# Mutating a minibinder against a bacterial DUF302 protein

How does a helical binder cover a surface that is part oily and part polar? This site on a bacterial DUF302 domain-containing protein sets hydrophobic helical side chains beside strands bearing arginine and histidine, and any polar group the binder buries gives up its contact with water.

The target sequence: MDFDYTTTSSKDFDQAVQAVQDEVVKAGMRVLHIHDVQETLGNKGFKREPFKIIEFCNAKDAYDFLKIDIKIGLCLPCKINVYIKDGPASAEASAGKQTFISAMRPIILPQFFPDADFGERPKEIDQIIQGIVNNAK

The starting minibinder, 83 residues long: SSPAEERAFEDMFSELMDELGLRVPRVVELRAQGRTAEAEEVRQAFRAEVREAAEPFDPSLLEMFEELFDLAVRFQDALAAQQ

The predicted pose of the binder on its target:
Amino acid sequence: MDFDYTTTSSKDFDQAVQAVQDEVVKAGMRVLHIHDVQETLGNKGFKREPFKIIEFCNAKDAYDFLKIDIKIGLCLPCKINVYIKDGPASAEASAGKQTFISAMRPIILPQFFPDADFGERPKEIDQIIQGIVNNAK
Amino acid sequence: SSPAEERAFEDMFSELMDELGLRVPRVVELRAQGRTAEAEEVRQAFRAEVREAAEPFDPSLLEMFEELFDLAVRFQDALAAQQ
Repeated sequence: MDFDYTTTSSKDFDQAVQAVQDEVVKAGMRVLHIHDVQETLGNKGFKREPFKIIEFCNAKDAYDFLKIDIKIGLCLPCKINVYIKDGPASAEASAGKQTFISAMRPIILPQFFPDADFGERPKEIDQIIQGIVNNAK
Repeated sequence: SSPAEERAFEDMFSELMDELGLRVPRVVELRAQGRTAEAEEVRQAFRAEVREAAEPFDPSLLEMFEELFDLAVRFQDALAAQQ
């Protein structure tokens, strides 16, 4: 059981953020808001490497999930994060920093809502999100 | 319904989801500061926006977004109280 789908990207931070947005749109979904976590923390005196949360929505999926159980809205909208962190141990890693792209996998939802019947939707959305991440990296 | 109507519903619904995500943290912040009347004004403004936007499509969305808003506020209030 995997909580997340996380991978490294060959792109720099800004390019990866743009690529995720482009792939979300190509998958037929709408980018809502992008949270700049580095800026938010920086405004409060805390330093960290670049980190953005890209919120996106498929209206039909969100509507359907909210009809199943309104508490699923605590997990909505869907999010893909892009952040900089020290990469895997590698002598060839430039500057030691890597771009990461990370998404929570919707296939975990049934275990938190055992009385709900999700059908195949979490698996279908999981495949779409993995496609977005794989195409953006 | 038509492709144009489906797109309009998607735009309306997605916009309301985005607005909810912006306004819930504001309500939580106001409540933490004891500014409950201002928090209620933000909540009521959101309700009015949902009513107006959803009316041409599905008026029952008002109840759905109202429940979601209140649930999200309670959840984020609980997280804030732990700090």

All structures and outcomes here are computed predictions, untested by experiment. Each design is compared with its parent, the best design up to that point.

## Asp18→Pro

Would the binder bind better or worse after Asp18→Pro?

Worse, the prediction says. In the parent, Asp18 of helix 1 rests against the target's Leu32. With proline, the binder cannot be placed reliably, perhaps because proline lacks the amide hydrogen that a regular helix needs.

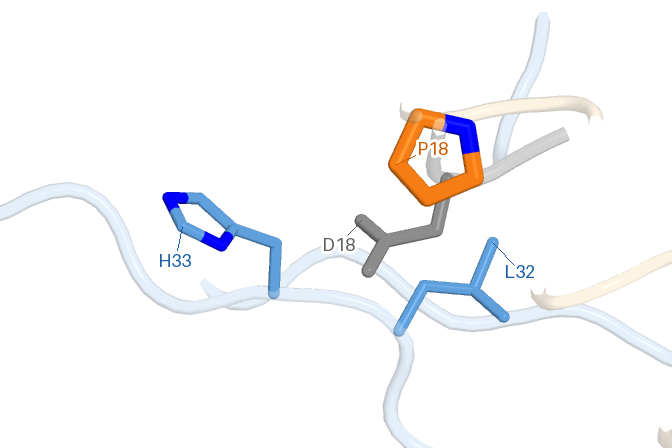
Asp18→Pro near the target's Leu32 and His33, with the old side chain gray, the new one orange and target residues blue. Each close-up shows one of several predicted models, with close polar atoms joined by dashes; only those that persist from model to model count as bonds in the text.

## Asp18→Arg

Does Asp18→Arg damage the interface?

No, predicted binding improves. Aspartate sits near the target's Glu55, another negative charge. Arginine removes that likely repulsion, hydrogen-bonds to the backbone of target Leu32, and meets neighbouring His33 through packing and a backbone hydrogen bond. Elsewhere, binder Glu10 gains a salt bridge to target Arg30. This design becomes the parent.

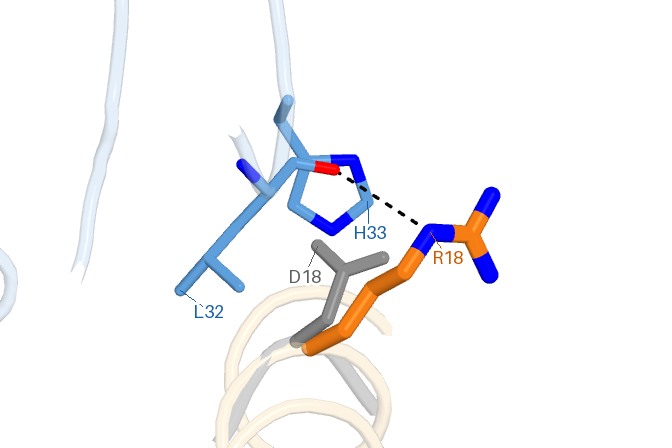
Asp18→Arg beside the target's Leu32 and His33.

## Met12→Phe

Could Met12→Phe cost the binder some of its grip?

Yes, the modelled grip loosens. Neither side chain at this helix 1 position keeps a steady contact with the target, so the contacts leave the loss unexplained.

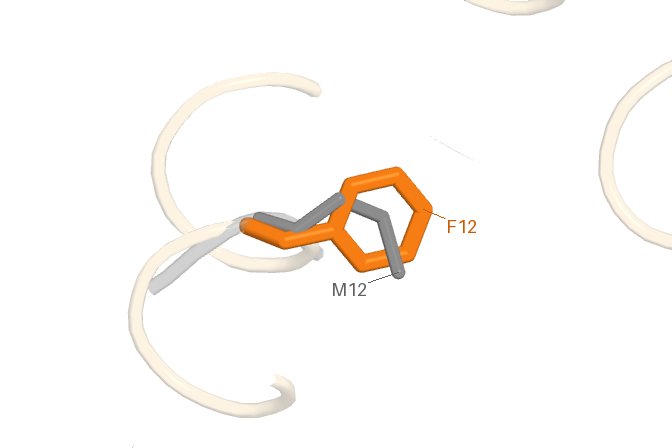
Met12→Phe, with no target residue close enough to draw.

## Phe9→Arg

Is binding stronger or weaker after Phe9→Arg?

Weaker, as computed. Phe9 in helix 1 lies against the target's Ala59 and Tyr63, whereas arginine finds no lasting partner. Binder Glu10 also loses its salt bridge. A flexible, charged side chain seems poorly matched to this largely nonpolar patch.

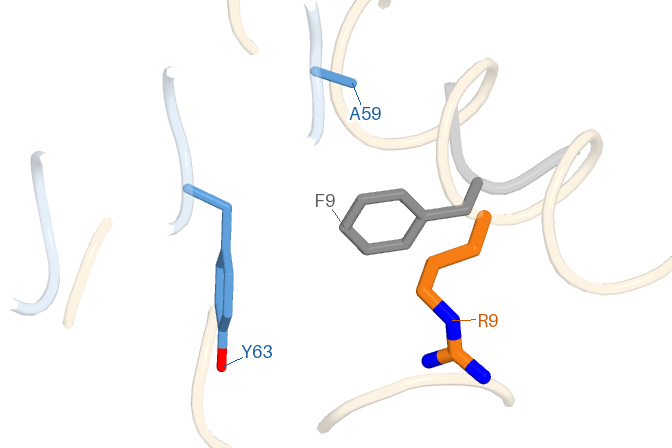
Phe9→Arg with the target's Ala59 and Tyr63.

## Phe13→Leu

Would Phe13→Leu harm the interface?

Yes, predicted binding suffers badly. Phe13 reaches from helix 1 to the target's Ala59, Ala62 and Tyr63, and with leucine no dependable binding arrangement emerges. Leucine is also hydrophobic, which suggests that the ring's size and flat shape matter.

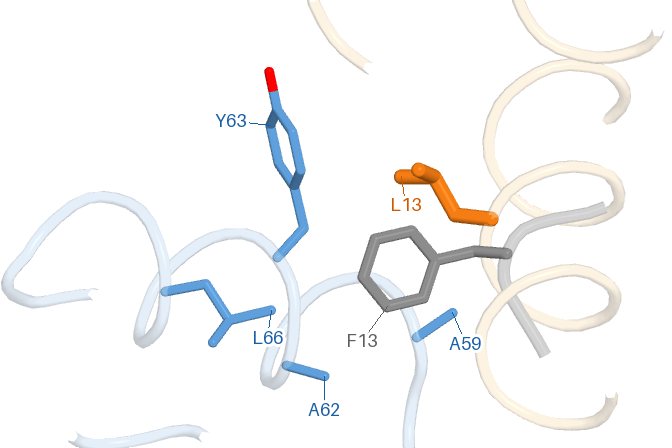
Phe13→Leu among the target's Ala59, Ala62, Tyr63 and Leu66.

## Phe9→Ile

Might Phe9→Ile loosen the binder's hold?

Yes, the expected hold is far weaker. The ring that meets the target's Ala59 and Tyr63 is gone, and the binder's placement becomes uncertain. Since arginine and isoleucine both fall short, this position probably favors an aromatic shape.

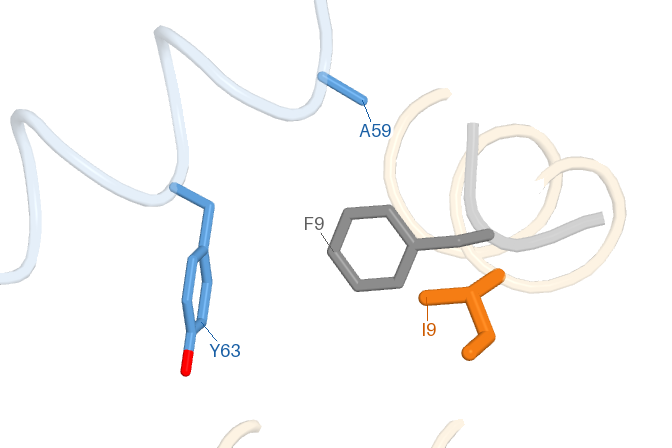
Phe9→Ile next to the target's Ala59 and Tyr63.

## Leu71→Arg

Does the binder fare better or worse with Leu71→Arg?

Far worse, by prediction. Leu71 in helix 3 nestles against the target's Ile70, Lys71 and Leu74, and arginine keeps only Ile70. Lost hydrophobic packing is a likely cause, and a positive charge near the target's lysine may add to it.

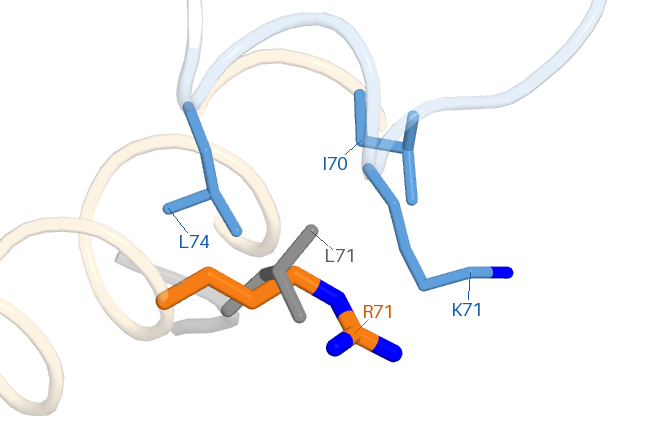
Leu71→Arg with the target's Ile70, Lys71 and Leu74.

## Ser14→Asp

Is Ser14→Asp bad for the interface?

Yes, binding is expected to suffer. Like serine, aspartate at this helix 1 position touches the target's Arg30, and it adds a salt bridge. But binder Glu10 loses its own bridge to Arg30, and binder Arg18 now lies near that positive charge. The exchange apparently costs more than it returns.

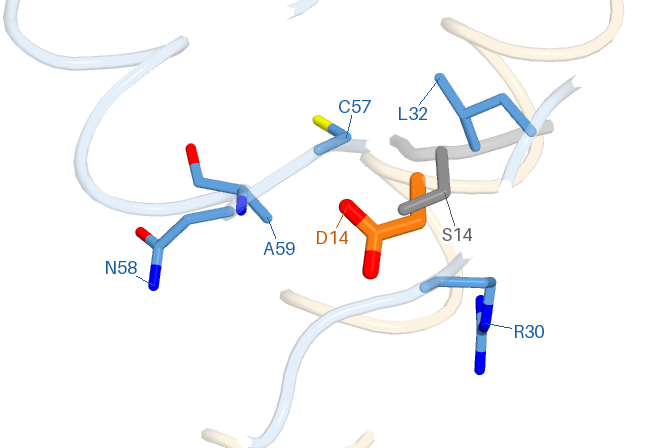
Ser14→Asp near the target's Arg30, Leu32, Cys57, Asn58 and Ala59.

## Arg18→Asn

Could Arg18→Asn weaken the grip?

Yes, the computed grip slackens. Arginine forms hydrogen bonds with the target's Leu32 and His33, while asparagine only grazes them. It is polar too, but probably too short to engage the strand in the same way.

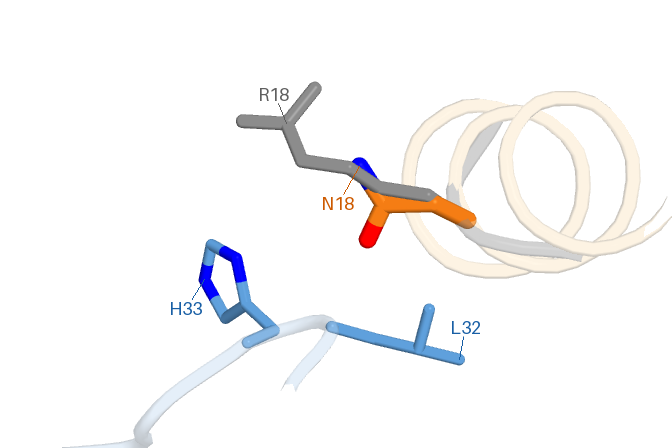
Arg18→Asn beside the target's Leu32 and His33.

## Asp11→Tyr

Would the binder bind better or worse after Asp11→Tyr?

Neither, it is predicted to be similar. This helix 1 position trades a salt bridge with the target's Arg30 for packing against it. Binder Glu10 loses its bridge too, while binder Arg18 gains a hydrogen bond to the backbone of target Val31. Gains and losses may cancel, and the parent keeps Asp11.

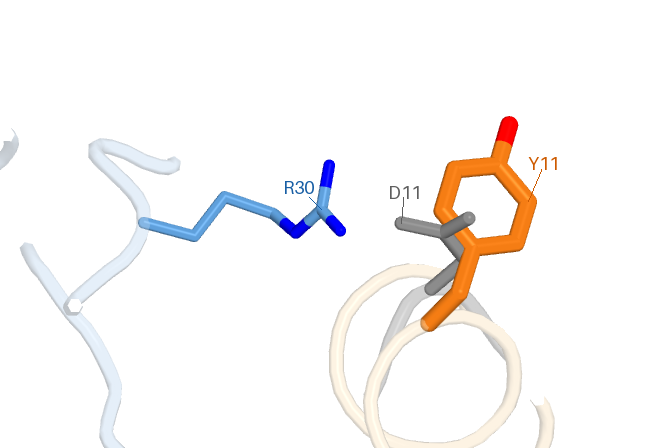
Asp11→Tyr with the target's Arg30.

## Met17→Ile

Does Met17→Ile hurt the interface?

Yes, modelled binding falls sharply. Met17 in helix 1 only brushes the target's Leu32, Cys57, Leu76 and Pro77, and isoleucine reaches just Leu32. Such light contacts hardly explain so large a loss, though a shorter, branched side chain might shift how the helix sits.

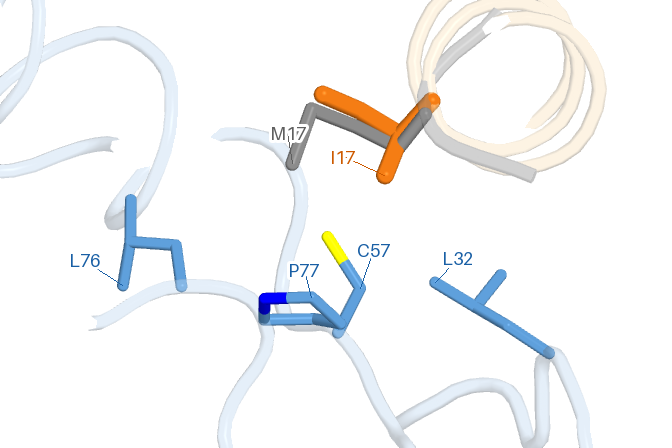
Met17→Ile among the target's Leu32, Cys57, Leu76 and Pro77.

## Phe75→Ala

Could the binder lose some grip through Phe75→Ala?

No, the predicted grip tightens. Phe75 in helix 3 leans on the target's Leu74, which alanine scarcely reaches. No new contact accounts for the gain, though alanine's preference for helices may help. This design becomes the parent.

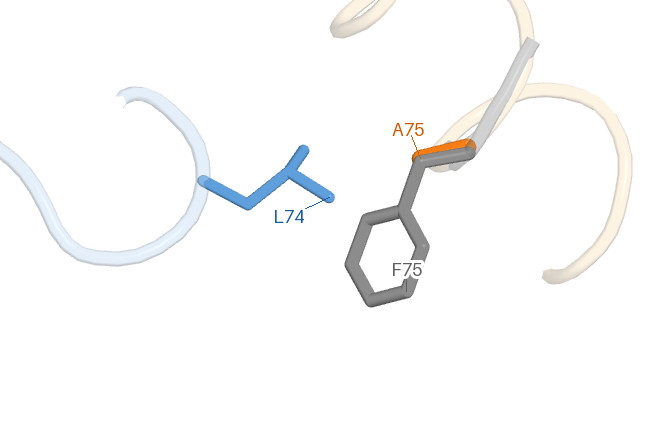
Phe75→Ala next to the target's Leu74.

## Leu61→Tyr

Does the binder bind more or less strongly after Leu61→Tyr?

Less strongly, as modelled. Both side chains reach from helix 3 to the target's Tyr63, but the mutation costs binder Asp58, in the adjoining loop, its hydrogen bond to that tyrosine. The larger ring may crowd this pairing.

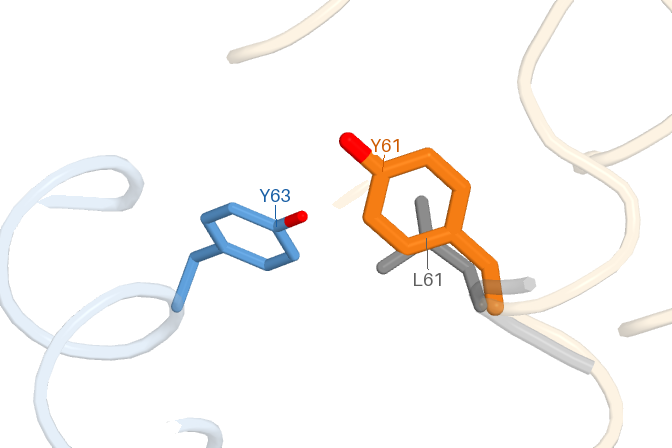
Leu61→Tyr beside the target's Tyr63.

## Ala72→Lys

Would Ala72→Lys damage the interface?

No, predicted binding benefits greatly. Alanine at this helix 3 position has no steady partner on the target. Lysine hydrogen-bonds to the backbone of the target's Gly73 and Leu76, where a helix gives way to a loop. Carbonyl oxygens are often exposed at such helix ends, which would suit lysine's positive tip. This design becomes the parent.

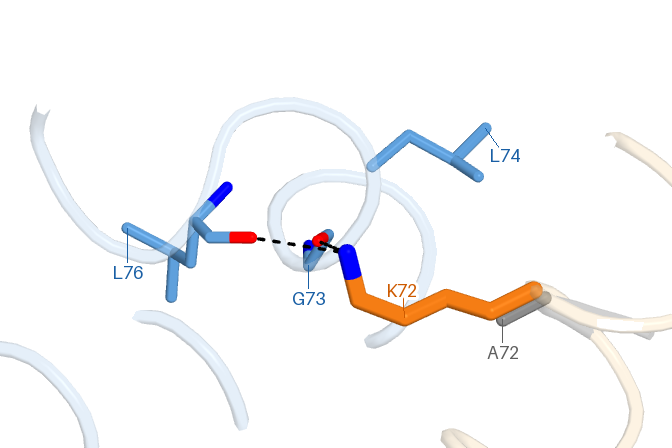
Ala72→Lys with the target's Gly73, Leu74 and Leu76.

## Lys72→Trp

Might Lys72→Trp cost some of the binder's hold?

Yes, the computed hold weakens. Tryptophan still bonds to the backbone of target Gly73 and rests against target Pro77, but gives up the bond to target Leu76. The binder's Leu68 and Leu71 also lose touch with target Ile70, so the bulky ring may displace helix 3.

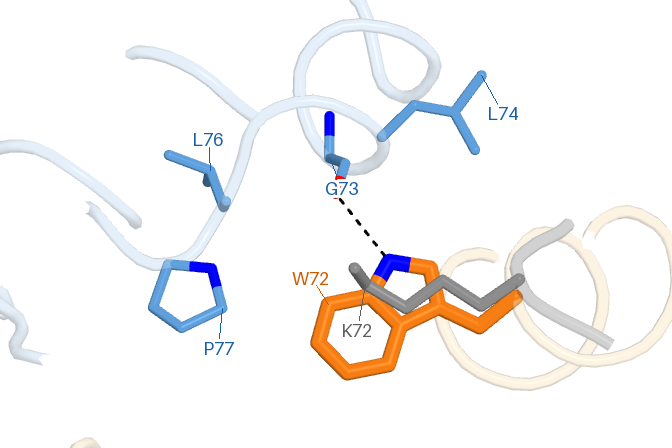
Lys72→Trp near the target's Gly73, Leu74, Leu76 and Pro77.

## Glu67→Asp

Would the binder bind more or less tightly after Glu67→Asp?

Neither, about the same is expected. The shorter acid in helix 3 keeps both the charge and the contact with target Ile70, although binder Leu68 slips away from that residue. The parent retains Glu67.

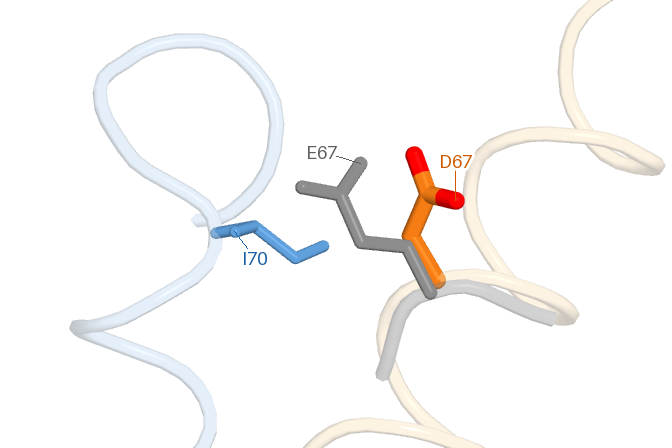
Glu67→Asp beside the target's Ile70.

## Arg18→Val

Does Arg18→Val impair the interface?

Yes, binding is predicted to suffer. In this parent, arginine hydrogen-bonds to the backbone of the target's Val31 and Leu32. Valine still touches Leu32 and makes a backbone hydrogen bond with target His33, but lacks arginine's long polar reach. The binder's Glu10 and Asp11 also lose their salt bridges to target Arg30.

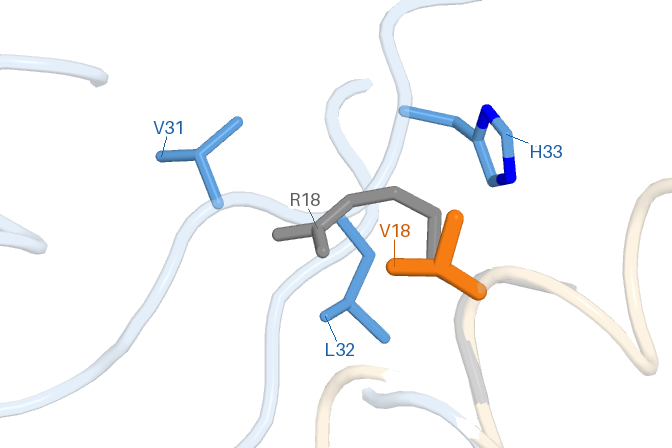
Arg18→Val with the target's Val31, Leu32 and His33.

## What this target wants from a binder

The best design carries Asp18→Arg, Phe75→Ala and Ala72→Lys. It is predicted to bind far better than the start, with a confidently modelled interface.

Its sequence: SSPAEERAFEDMFSELMRELGLRVPRVVELRAQGRTAEAEEVRQAFRAEVREAAEPFDPSLLEMFEELFDLKVRAQDALAAQQ

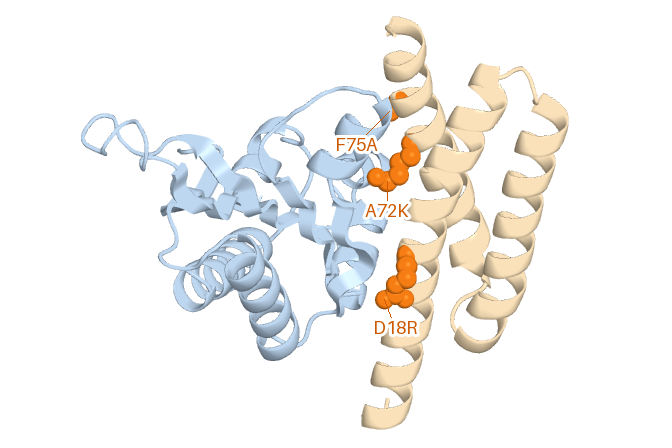
The final complex, with the target pale blue, the binder pale orange and side chains that differ from the start as orange spheres.

The predictions favor a closely fitted hydrophobic centre. On the binder, that means aromatic rings at positions 9 and 13, facing the target's helix around Ala59 and Tyr63, and leucine at 71 against the target's Ile70 and Leu74. Methionine does much better than isoleucine at binder position 17.

Around that centre, they favor long, positive side chains that reach the target's backbone: binder Arg18 at the strand and binder Lys72 at the helix end. The binder's Glu10 and Asp11 pair with target Arg30, and its Asp58 with target Tyr63. Binder position 11 also tolerates tyrosine, 67 tolerates aspartate, and 75 does better with alanine than with phenylalanine.

Binder mutations to avoid, on these predictions, are arginine at hydrophobic positions 9 and 71, proline or short side chains at 18, an extra acid at 14, and bulky rings at 12, 61 and 72. A new contact is worth judging together with the neighbouring contacts it displaces.